# Side-chain swaps in a nanobody against a CdiI immunity protein

The target is a CdiI immunity protein domain-containing protein from Chloroflexota, and the sequence used may be just one domain of it. The site is a helical surface mixing nonpolar patches with charged, mostly acidic, residues.

Target sequence: MDATLTKIQNLERIYIGGFGDDFMDRALDKLMAQQRSEDEISLRVLQADLAELEQRYGIRSDEFAQRYRQGGVGDAADFVEWNALYRMYTKVQNRLSLLQG

Starting nanobody: QVQLVESGGGLVQSGDSLRLSCTASGRSILIYVMGWYRQAPGKRRELVADILPNGGTNYADSVKGRFTISRDNTKDTVYLQMNSLKPEDTAVYYCNARNSAIGLDYWGKGTQVTVSS

The predicted pose of the binder on its target:
């Protein structure tokens, strides 16, 4: 993580300094496109899984997650899973937003 | 939740082949790293092979070139093709579905593979 962040910072300095090139541009485009594609697939799976839980328990995932954080629903296996899936959903959704901006 | 059911184990002779299957129910396997582990009597459970959601594979040194992991997402199934089996491959083989980023980890109950000389 720290080493990877350093590489990203160095790439930023390279581009700000005017040393970027077409090869670097295309490599970055390819990496970003692949990550976007993978996250889109994950998001569809997560949306389906969350929808099943919402239908089963009659509550939206964002409301469930709020109650879960406050300790209001306990730790049944379905609820542990639901919270985990929702956390991943918000992370993936957030990352997709960054990849598109 | 994910329920994993292994099949395809049995008793075979040295040099034979077997194909193990693990079928998931409850959730799609698309966001999980799928894996095969094995445990011989008196030994710790060890990774045999795993396959990432994006298809990348990893194998234990002792099985490289002999075993192949694959996944069929339309059937929510992962396979382990085991060729050139040796008595040392005798173990209970367990299927695993894991997403470490969110702390989800599911195991099957295992299937016995026995390789006689």
């Amino acid at each position: 993580m720290d080493a990877t962040l350093t590489k990203i910072q160095n790439l930023e300095r390279i581009y700000i300094g005017g040393f970027g090139d077409d090869f670097m541009d295309r490599a970055l485009d390819k990496l970003m496109a692949q990550q976007r594609s993978e996250d889109e697939i994950s998001l569809r799976v997560l949306q389906a899984d969350l929808a099943e839980l919402e239908q089963r328990y009659g509550i939206r995932s964002d409301e469930f997650a709020q109650r879960y954080r406050q300790g209001g629903v306990g730790d049944a296996a379905d609820f542990v899973e639901w919270n985990a899936l929702y956390r991943m959903y918000t992370k993936v959704q957030n990352r997709l937003s960054l990849l598109q901006g | 939740q994910v329920q994993l059911v292994e099949s395809g184990g049995g008793l075979v002779q040295s040099g034979d082949s077997l194909r193990l299957s693990c079928t998931a129910s409850g959730r799609s396997i698309l966001i999980y790293v799928m894996g095969w582990y094995r445990q011989a009597p008196g030994k710790r459970r060890e990774l045999v092979a795993d396959i990432l959601p994006n298809g990348g594979t990893n194998y234990a040194d002792s099985v490289k070139g002999r075993f192949t992991i694959s996944r069929d997402n339309t059937k929510d199934t992962v396979y382990l093709q085991m060729n050139s089996l040796k008595p040392e491959d005798t173990a209970v083989y367990y299927c695993n579905a894991r997403n470490s980023a969110i702390g989800l980890d599911y195991w099957g109950k295992g299937t016995q593979v026995t390789v006689s000389s």

All structures and outcomes here were inferred from computer predictions, not measured. Numbering is sequential along each chain, with no antibody scheme, and every swap is in the nanobody.

Initially, the nanobody's framework Gln1 met the target's Ala77, Asp78 and Glu81. In CDR1, Arg27 formed salt bridges with the target's Glu52 and Glu81, while Leu30 and Ile31 leaned on its Val45. In CDR3, Ile102 and Leu104 rested against the target's Ala84. This design was the first running best.

## Candidate 1

The Leu30→Ala/Asn99→Leu/Ile102→Val variant's affinity was estimated to be higher than the starting design's. Ala30 kept only a trace of leucine's contact with the target's Val45, and position 99 went from brushing its Met88 to brushing its Leu85. Val102 retained the target's Ala84 and Met88 while adding Lys91 and Arg87, the latter with a backbone hydrogen bond.

Elsewhere, Arg27 gained a salt bridge to the target's Asp49, and Ile31 traded its contact with the target's Met88 for Leu46. Smaller side chains may have let the loops settle differently, though no swap could be credited alone. All three were carried forward.

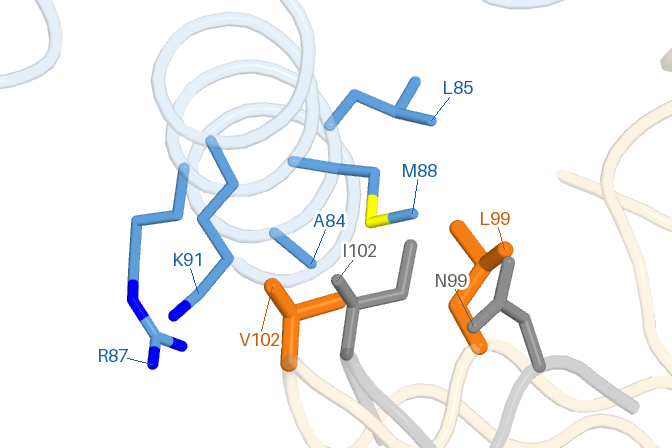
Ile102→Val and Asn99→Leu near the target's Ala84, Leu85 and Met88, with old side chains gray, new ones orange and target residues blue. Throughout, dashed lines are the polar contacts of just the one model drawn; some don't hold up in repeat predictions, and the text doesn't count them.

## Candidate 2

The predicted effect of Ile31→Thr/Asn54→Ser was much weaker binding. Ile31 had packed against the target's Ser42, Val45 and Leu46, and Asn54 in CDR2 had hydrogen-bonded to its Glu38. No reliable pose emerged, perhaps because threonine offered less nonpolar surface and serine less reach.

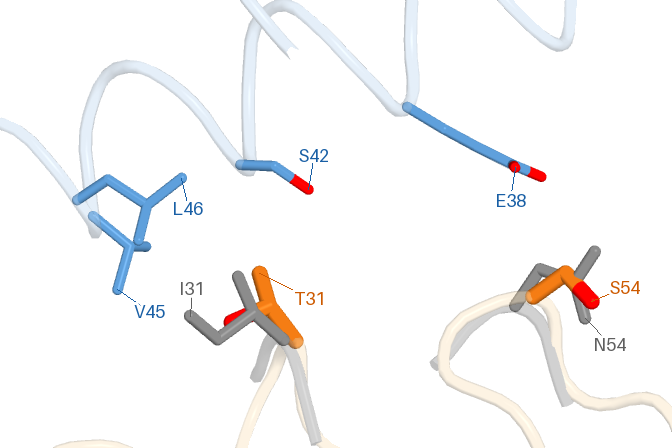
Ile31→Thr/Asn54→Ser, laid onto the earlier pose, by the target's Glu38 and Val45.

## Candidate 3

Basically, Tyr32→Phe/Leu99→Asn pushed predicted binding sharply downward. Tyr32 in CDR1 and Leu99 had only grazed the target's Leu85, and the variant could not be placed confidently. Such faint contacts did not explain so large a drop.

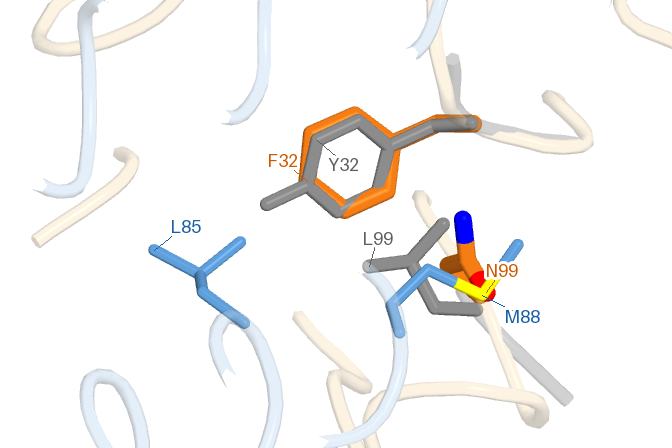
Tyr32→Phe/Leu99→Asn, laid onto the earlier pose, by the target's Leu85 and Met88.

## Candidate 4

The Ile31→Tyr/Asn54→Phe variant's affinity was estimated to be far below the running best's, and its pose was uncertain. Tyrosine may have been too bulky for the target's Val45 patch, and phenylalanine could not replace asparagine's hydrogen bond to the target's Glu38.

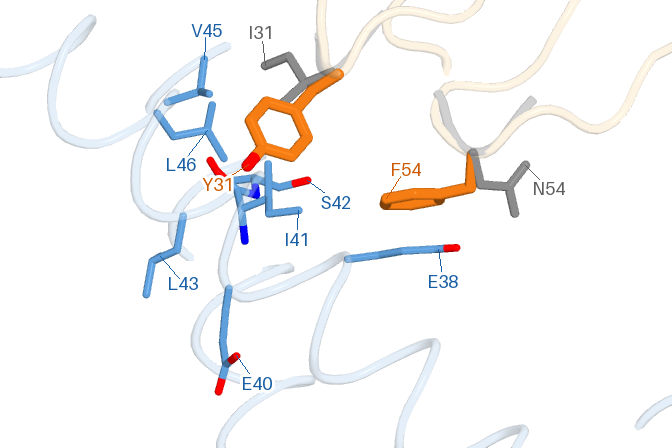
Ile31→Tyr/Asn54→Phe, laid onto the earlier pose, by the target's Glu38, Ser42 and Val45.

## Candidate 5

The expected effect of Arg27→Asp/Leu104→Lys was a large loss of binding, with no dependable pose. Arg27 had paired with the target's Asp49, Glu52 and Glu81, which would probably repel aspartate. Lysine also put a charge where Leu104 had packed against the target's Glu81 and Ala84.

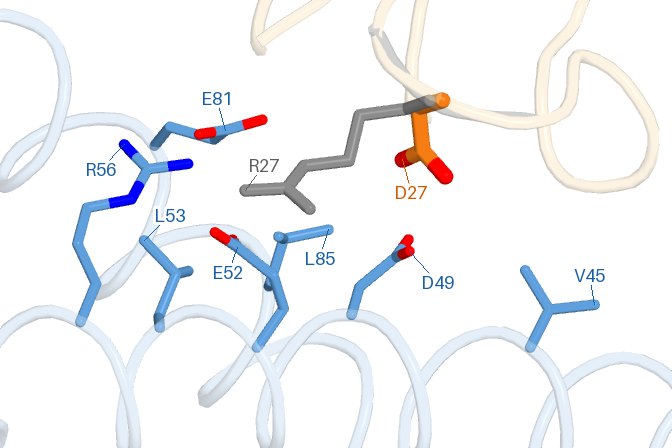
Arg27→Asp, laid onto the earlier pose, by the target's Asp49, Glu52 and Glu81.

## Candidate 6

Ala30→Met/Ile31→Trp drove predicted binding steeply downward. Both swaps added bulk beside the target's Val45, which Ala30 had skimmed and Ile31 had pressed against. Crowding could explain why no convincing complex appeared.

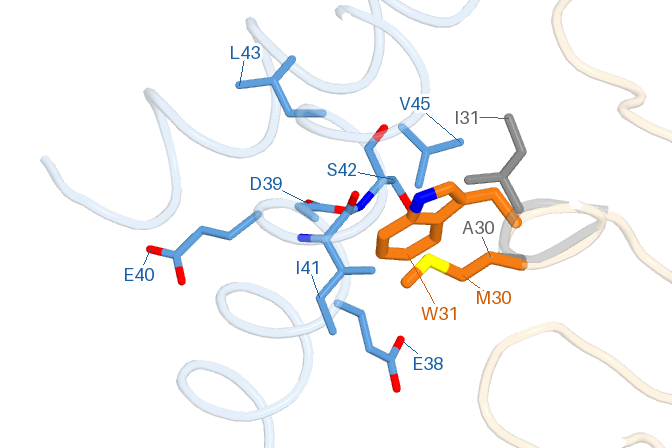
Ala30→Met/Ile31→Trp, laid onto the earlier pose, by the target's Ser42 and Val45.

## Candidate 7

Affinity for Ile31→Gly/Leu104→Phe/Tyr106→Lys was estimated to be much lower than the running best's, and the pose was unresolved. Glycine removed the side chain covering the target's Val45 and Leu46. In CDR3, phenylalanine enlarged a residue lying against the target's Ala84, and lysine replaced a tyrosine skimming its Glu81. Any of these could have contributed.

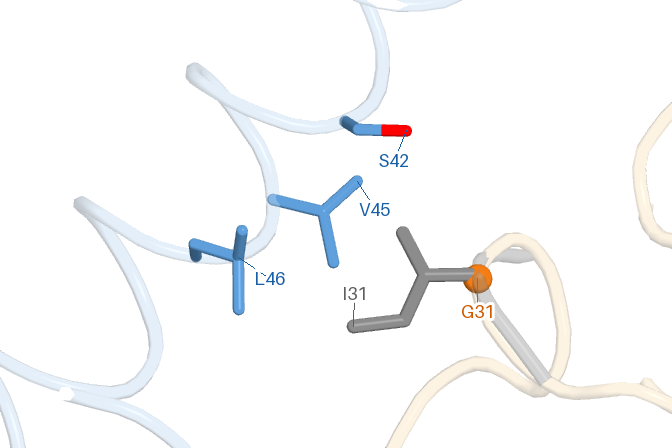
Ile31→Gly, laid onto the earlier pose, by the target's Ser42, Val45 and Leu46.

## Candidate 8

The computed effect of Ala30→Gly/Tyr106→Ser was far weaker binding, without a trustworthy pose. The old residues had made only glancing contact with the target's Val45 and Glu81, respectively, which left the result unexplained. They may instead have supported the loops' shapes.

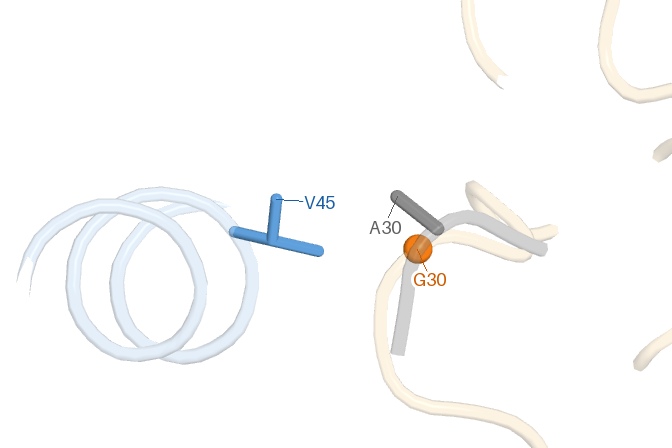
Ala30→Gly beside the target's Val45.

## Candidate 9

Basically, Ala30→Leu/Ala101→Val/Val102→Ile sent predicted binding a long way down. Leu30 regained its packing against the target's Val45, and Val101 in CDR3 met the target's Lys91 as alanine had. Ile102, however, kept only the target's Ala84, losing Arg87, Met88 and Lys91. The added bulk may have changed how the loops sat.

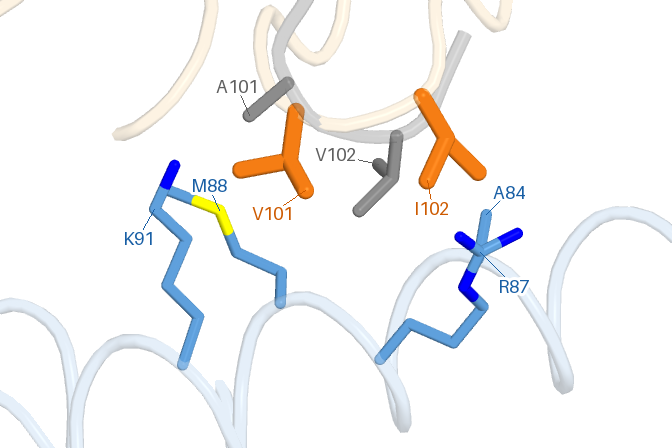
Ala101→Val and Val102→Ile near the target's Ala84, Arg87, Met88 and Lys91.

## Candidate 10

The Ile31→Phe/Leu99→Trp variant's estimated affinity fell far short of the running best's, and its placement was unreliable. Aromatic rings replaced aliphatic side chains that had faced the target's Val45 and Leu85, respectively. Both stayed hydrophobic, suggesting that shape mattered too.

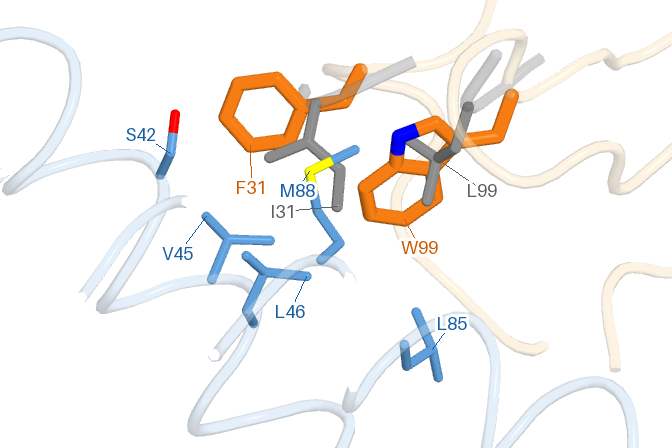
Ile31→Phe/Leu99→Trp near the target's Val45, Leu46, Leu85 and Met88.

## Candidate 11

The predicted effect of Ile31→Thr/Asn54→Val was much weaker binding, and no firm pose was found. Threonine again put a smaller, polar group at the target's Val45 patch, while valine's side chain could not hydrogen-bond to its Glu38. Sharing Thr31 with candidate 2 made that swap a suspect without isolating it.

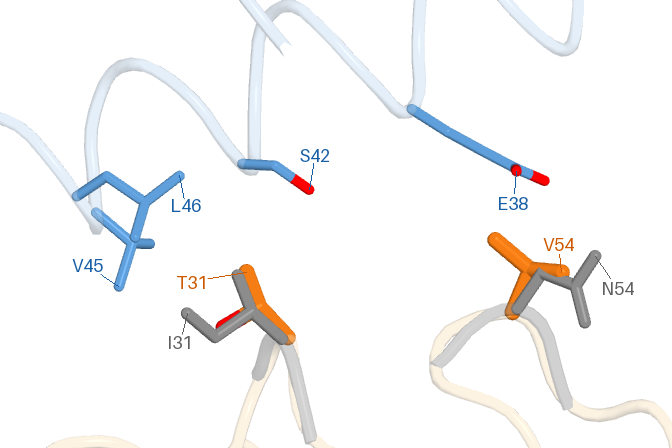
Ile31→Thr/Asn54→Val, laid onto the earlier pose, by the target's Glu38 and Val45.

## Candidate 12

Arg27→Leu/Tyr32→Asp/Leu104→Arg pushed expected binding strongly downward and left the pose in doubt. Leucine could not form arginine's salt bridges with the target's acidic cluster. The other swaps put charges near the target's nonpolar Leu85 and Ala84, where burying them would probably be costly.

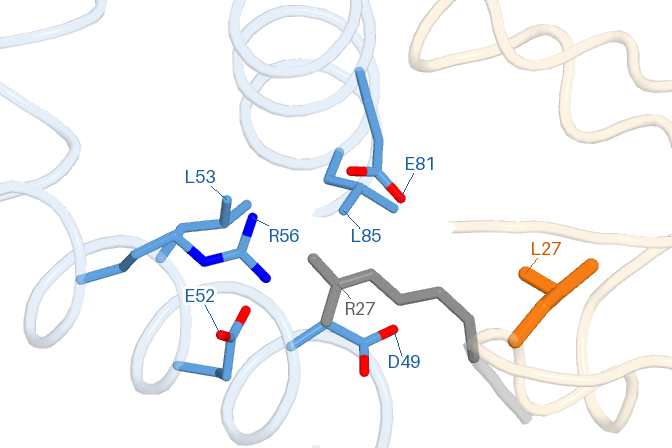
Arg27→Leu, laid onto the earlier pose, by the target's Asp49, Glu52 and Glu81.

## Candidate 13

The Pro53→Leu/Leu99→Asn/Val102→Ile variant's affinity was estimated to be lower than the running best's. Leu53 in CDR2 brushed the target's Ser42, where proline had made no lasting contact. Asn99 grazed the target's Met88 instead of Leu85, and Ile102 held its Ala84 and Met88 but lost Arg87 and Lys91.

Arg27 lost its bridge to the target's Asp49, and Asn54 its hydrogen bond to the target's Glu38. New contacts from the nanobody's Gln1, Ser28 and Ile31 apparently did not compensate.

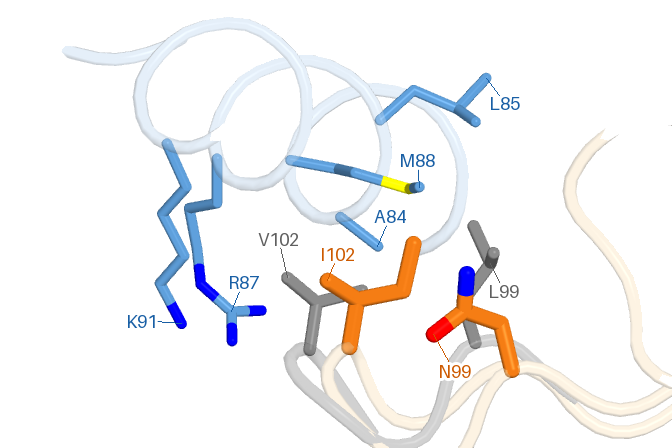
Leu99→Asn and Val102→Ile near the target's Ala84, Leu85, Arg87 and Met88.

## Candidate 14

The likely effect of Arg27→Gln/Leu99→Ile/Val102→Pro was a steep fall in predicted binding, with no credible pose. Glutamine removed the charge facing the target's acids, and isoleucine altered the branching beside its Leu85. Proline, which lacks a backbone NH, may have distorted CDR3 where Val102 had hydrogen-bonded to the target's Arg87.

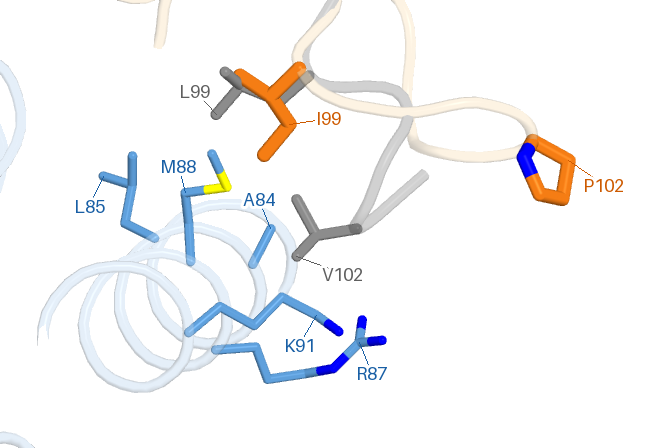
Leu99→Ile and Val102→Pro, laid onto the earlier pose, by the target's Leu85, Arg87 and Met88.

## Candidate 15

Basically, Leu104→Asn/Tyr106→Trp moved predicted binding far downward, and the nanobody's position became uncertain. Asparagine probably covered the target's Ala84 less well than leucine had, while tryptophan enlarged a side chain that had only skirted the target's Glu81.

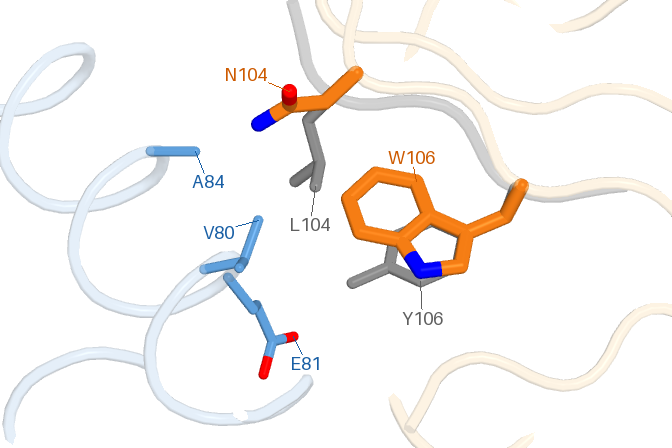
Leu104→Asn/Tyr106→Trp, laid onto the earlier pose, by the target's Val80, Glu81 and Ala84.

## Candidate 16

Affinity for Ile31→Val/Tyr32→Asn/Leu104→Lys was estimated to be much lower than the running best's, with no settled pose. Valine trimmed just one carbon at the target's Val45 patch. However, asparagine removed a ring near the target's Leu85 and lysine brought charge beside its Ala84, so valine's own effect remained unknown.

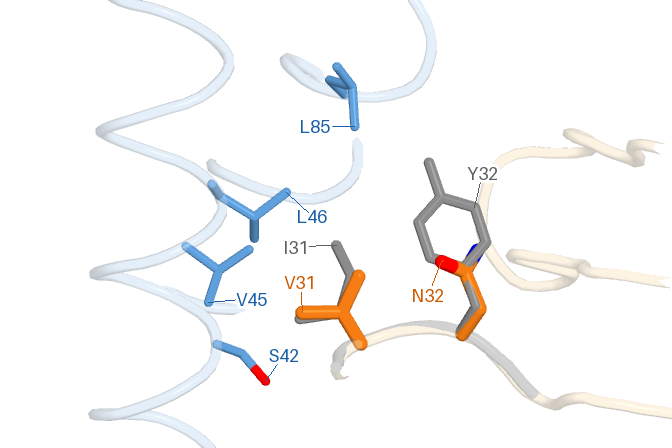
Ile31→Val and Tyr32→Asn, laid onto the earlier pose, by the target's Val45, Leu46 and Leu85.

## Candidate 17

The expected effect of Ile31→Ser/Asn54→Ser/Tyr106→Lys was far weaker binding. The serines shortened side chains that had reached the target's Val45 and Glu38, respectively, and no clear pose emerged. Any attraction between Lys106 and the target's Glu81 was apparently insufficient.

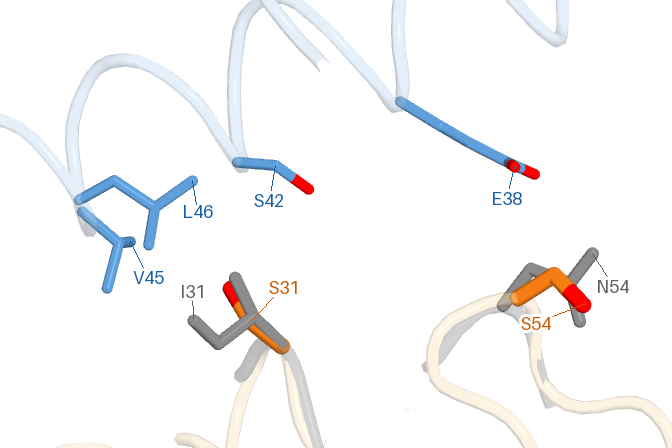
Ile31→Ser and Asn54→Ser, laid onto the earlier pose, by the target's Glu38 and Val45.

## Candidate 18

Leu52→Asn/Val102→Ser pushed predicted binding upward. Position 52 in CDR2 made no persistent target contact before or after. Ser102 merely grazed the target's Ala84, giving up valine's contacts with Arg87, Met88 and Lys91, and Asn54 lost its hydrogen bond to the target's Glu38.

In exchange, Leu99 packed against the target's Ala84 and Leu85, and Ile31 regained the target's Met88. A smaller residue at 102 may have let these nonpolar side chains settle closer, although an indirect effect of Asn52 was also possible. Both swaps joined the running best.

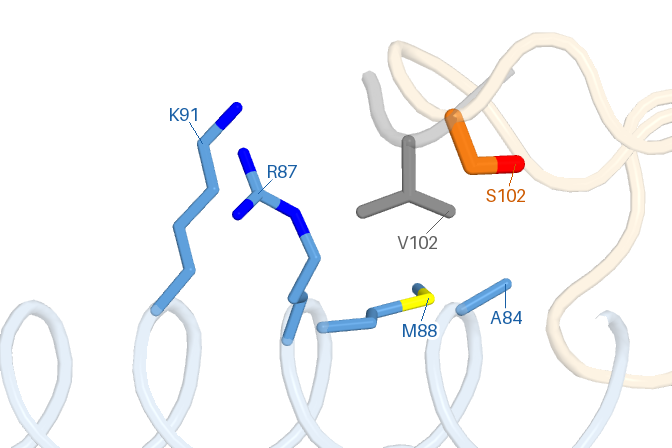
Val102→Ser near the target's Ala84, Arg87, Met88 and Lys91.

## Candidate 19

The Arg27→Tyr/Ser28→Tyr/Tyr106→Lys variant's affinity was estimated to be far below that of the new running best, and its pose was doubtful. Tyr27 could not preserve the salt bridges to the target's Glu52 and Glu81. Tyr28 may have crowded the target's Val45, which serine had only brushed, and Lys106 replaced a light contact with its Glu81.

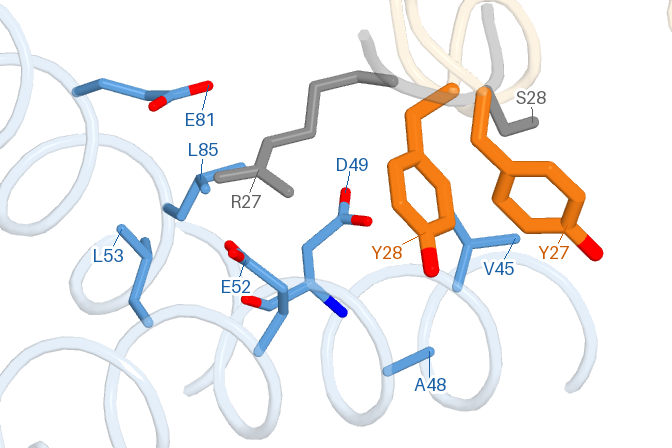
Arg27→Tyr and Ser28→Tyr, laid onto the earlier pose, by the target's Val45, Glu52 and Glu81.

## The final design

Candidate 18 was the overall best, differing from the start by Leu30→Ala/Leu52→Asn/Asn99→Leu/Ile102→Ser. It was predicted to bind far better than the starting design, though its modelled interface was only moderately confident.

Final nanobody: QVQLVESGGGLVQSGDSLRLSCTASGRSIAIYVMGWYRQAPGKRRELVADINPNGGTNYADSVKGRFTISRDNTKDTVYLQMNSLKPEDTAVYYCNARLSASGLDYWGKGTQVTVSS

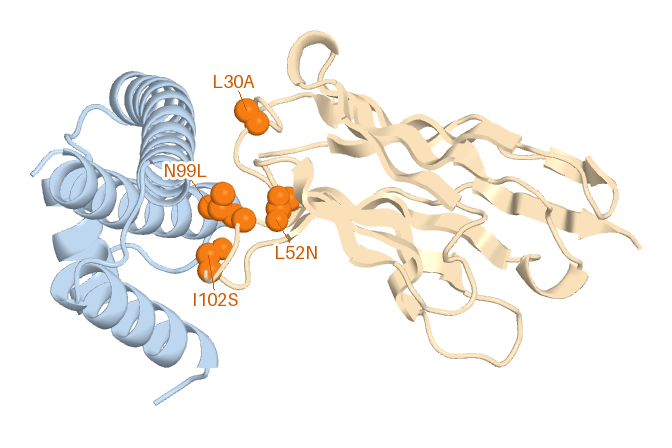
The final complex, with the target pale blue, the nanobody pale orange and side chains that differ from the start as orange spheres.

## What the target wants

The predictions favored medium-sized aliphatic side chains on the target's nonpolar patches. The nanobody's Ile31 covered the target's Ser42, Val45, Leu46 and Met88, Leu99 covered its Ala84, Leu85 and Met88, and Leu104 lay against its Glu81 and Ala84.

They also favored a positive Arg27 facing the target's Glu52 and Glu81, despite the target's like-charged Arg56 nearby. At the edges, Gln1 hydrogen-bonded to the target's Asp78 and Glu81, though it was never varied. Asn54 rested against the target's Glu38, but its hydrogen bond appeared dispensable. Small residues were favored at nanobody positions 30 and 102, even at the cost of their own contacts.

The predictions argued against losing the charge at 27, placing aromatic, polar or glycine residues at 31, putting charged or polar residues at 104, and using isoleucine or proline at 102. Variants replacing Tyr32 or Tyr106 also fared poorly despite those residues' faint contacts. Because every candidate combined swaps, these preferences remained inferences from patterns across candidates.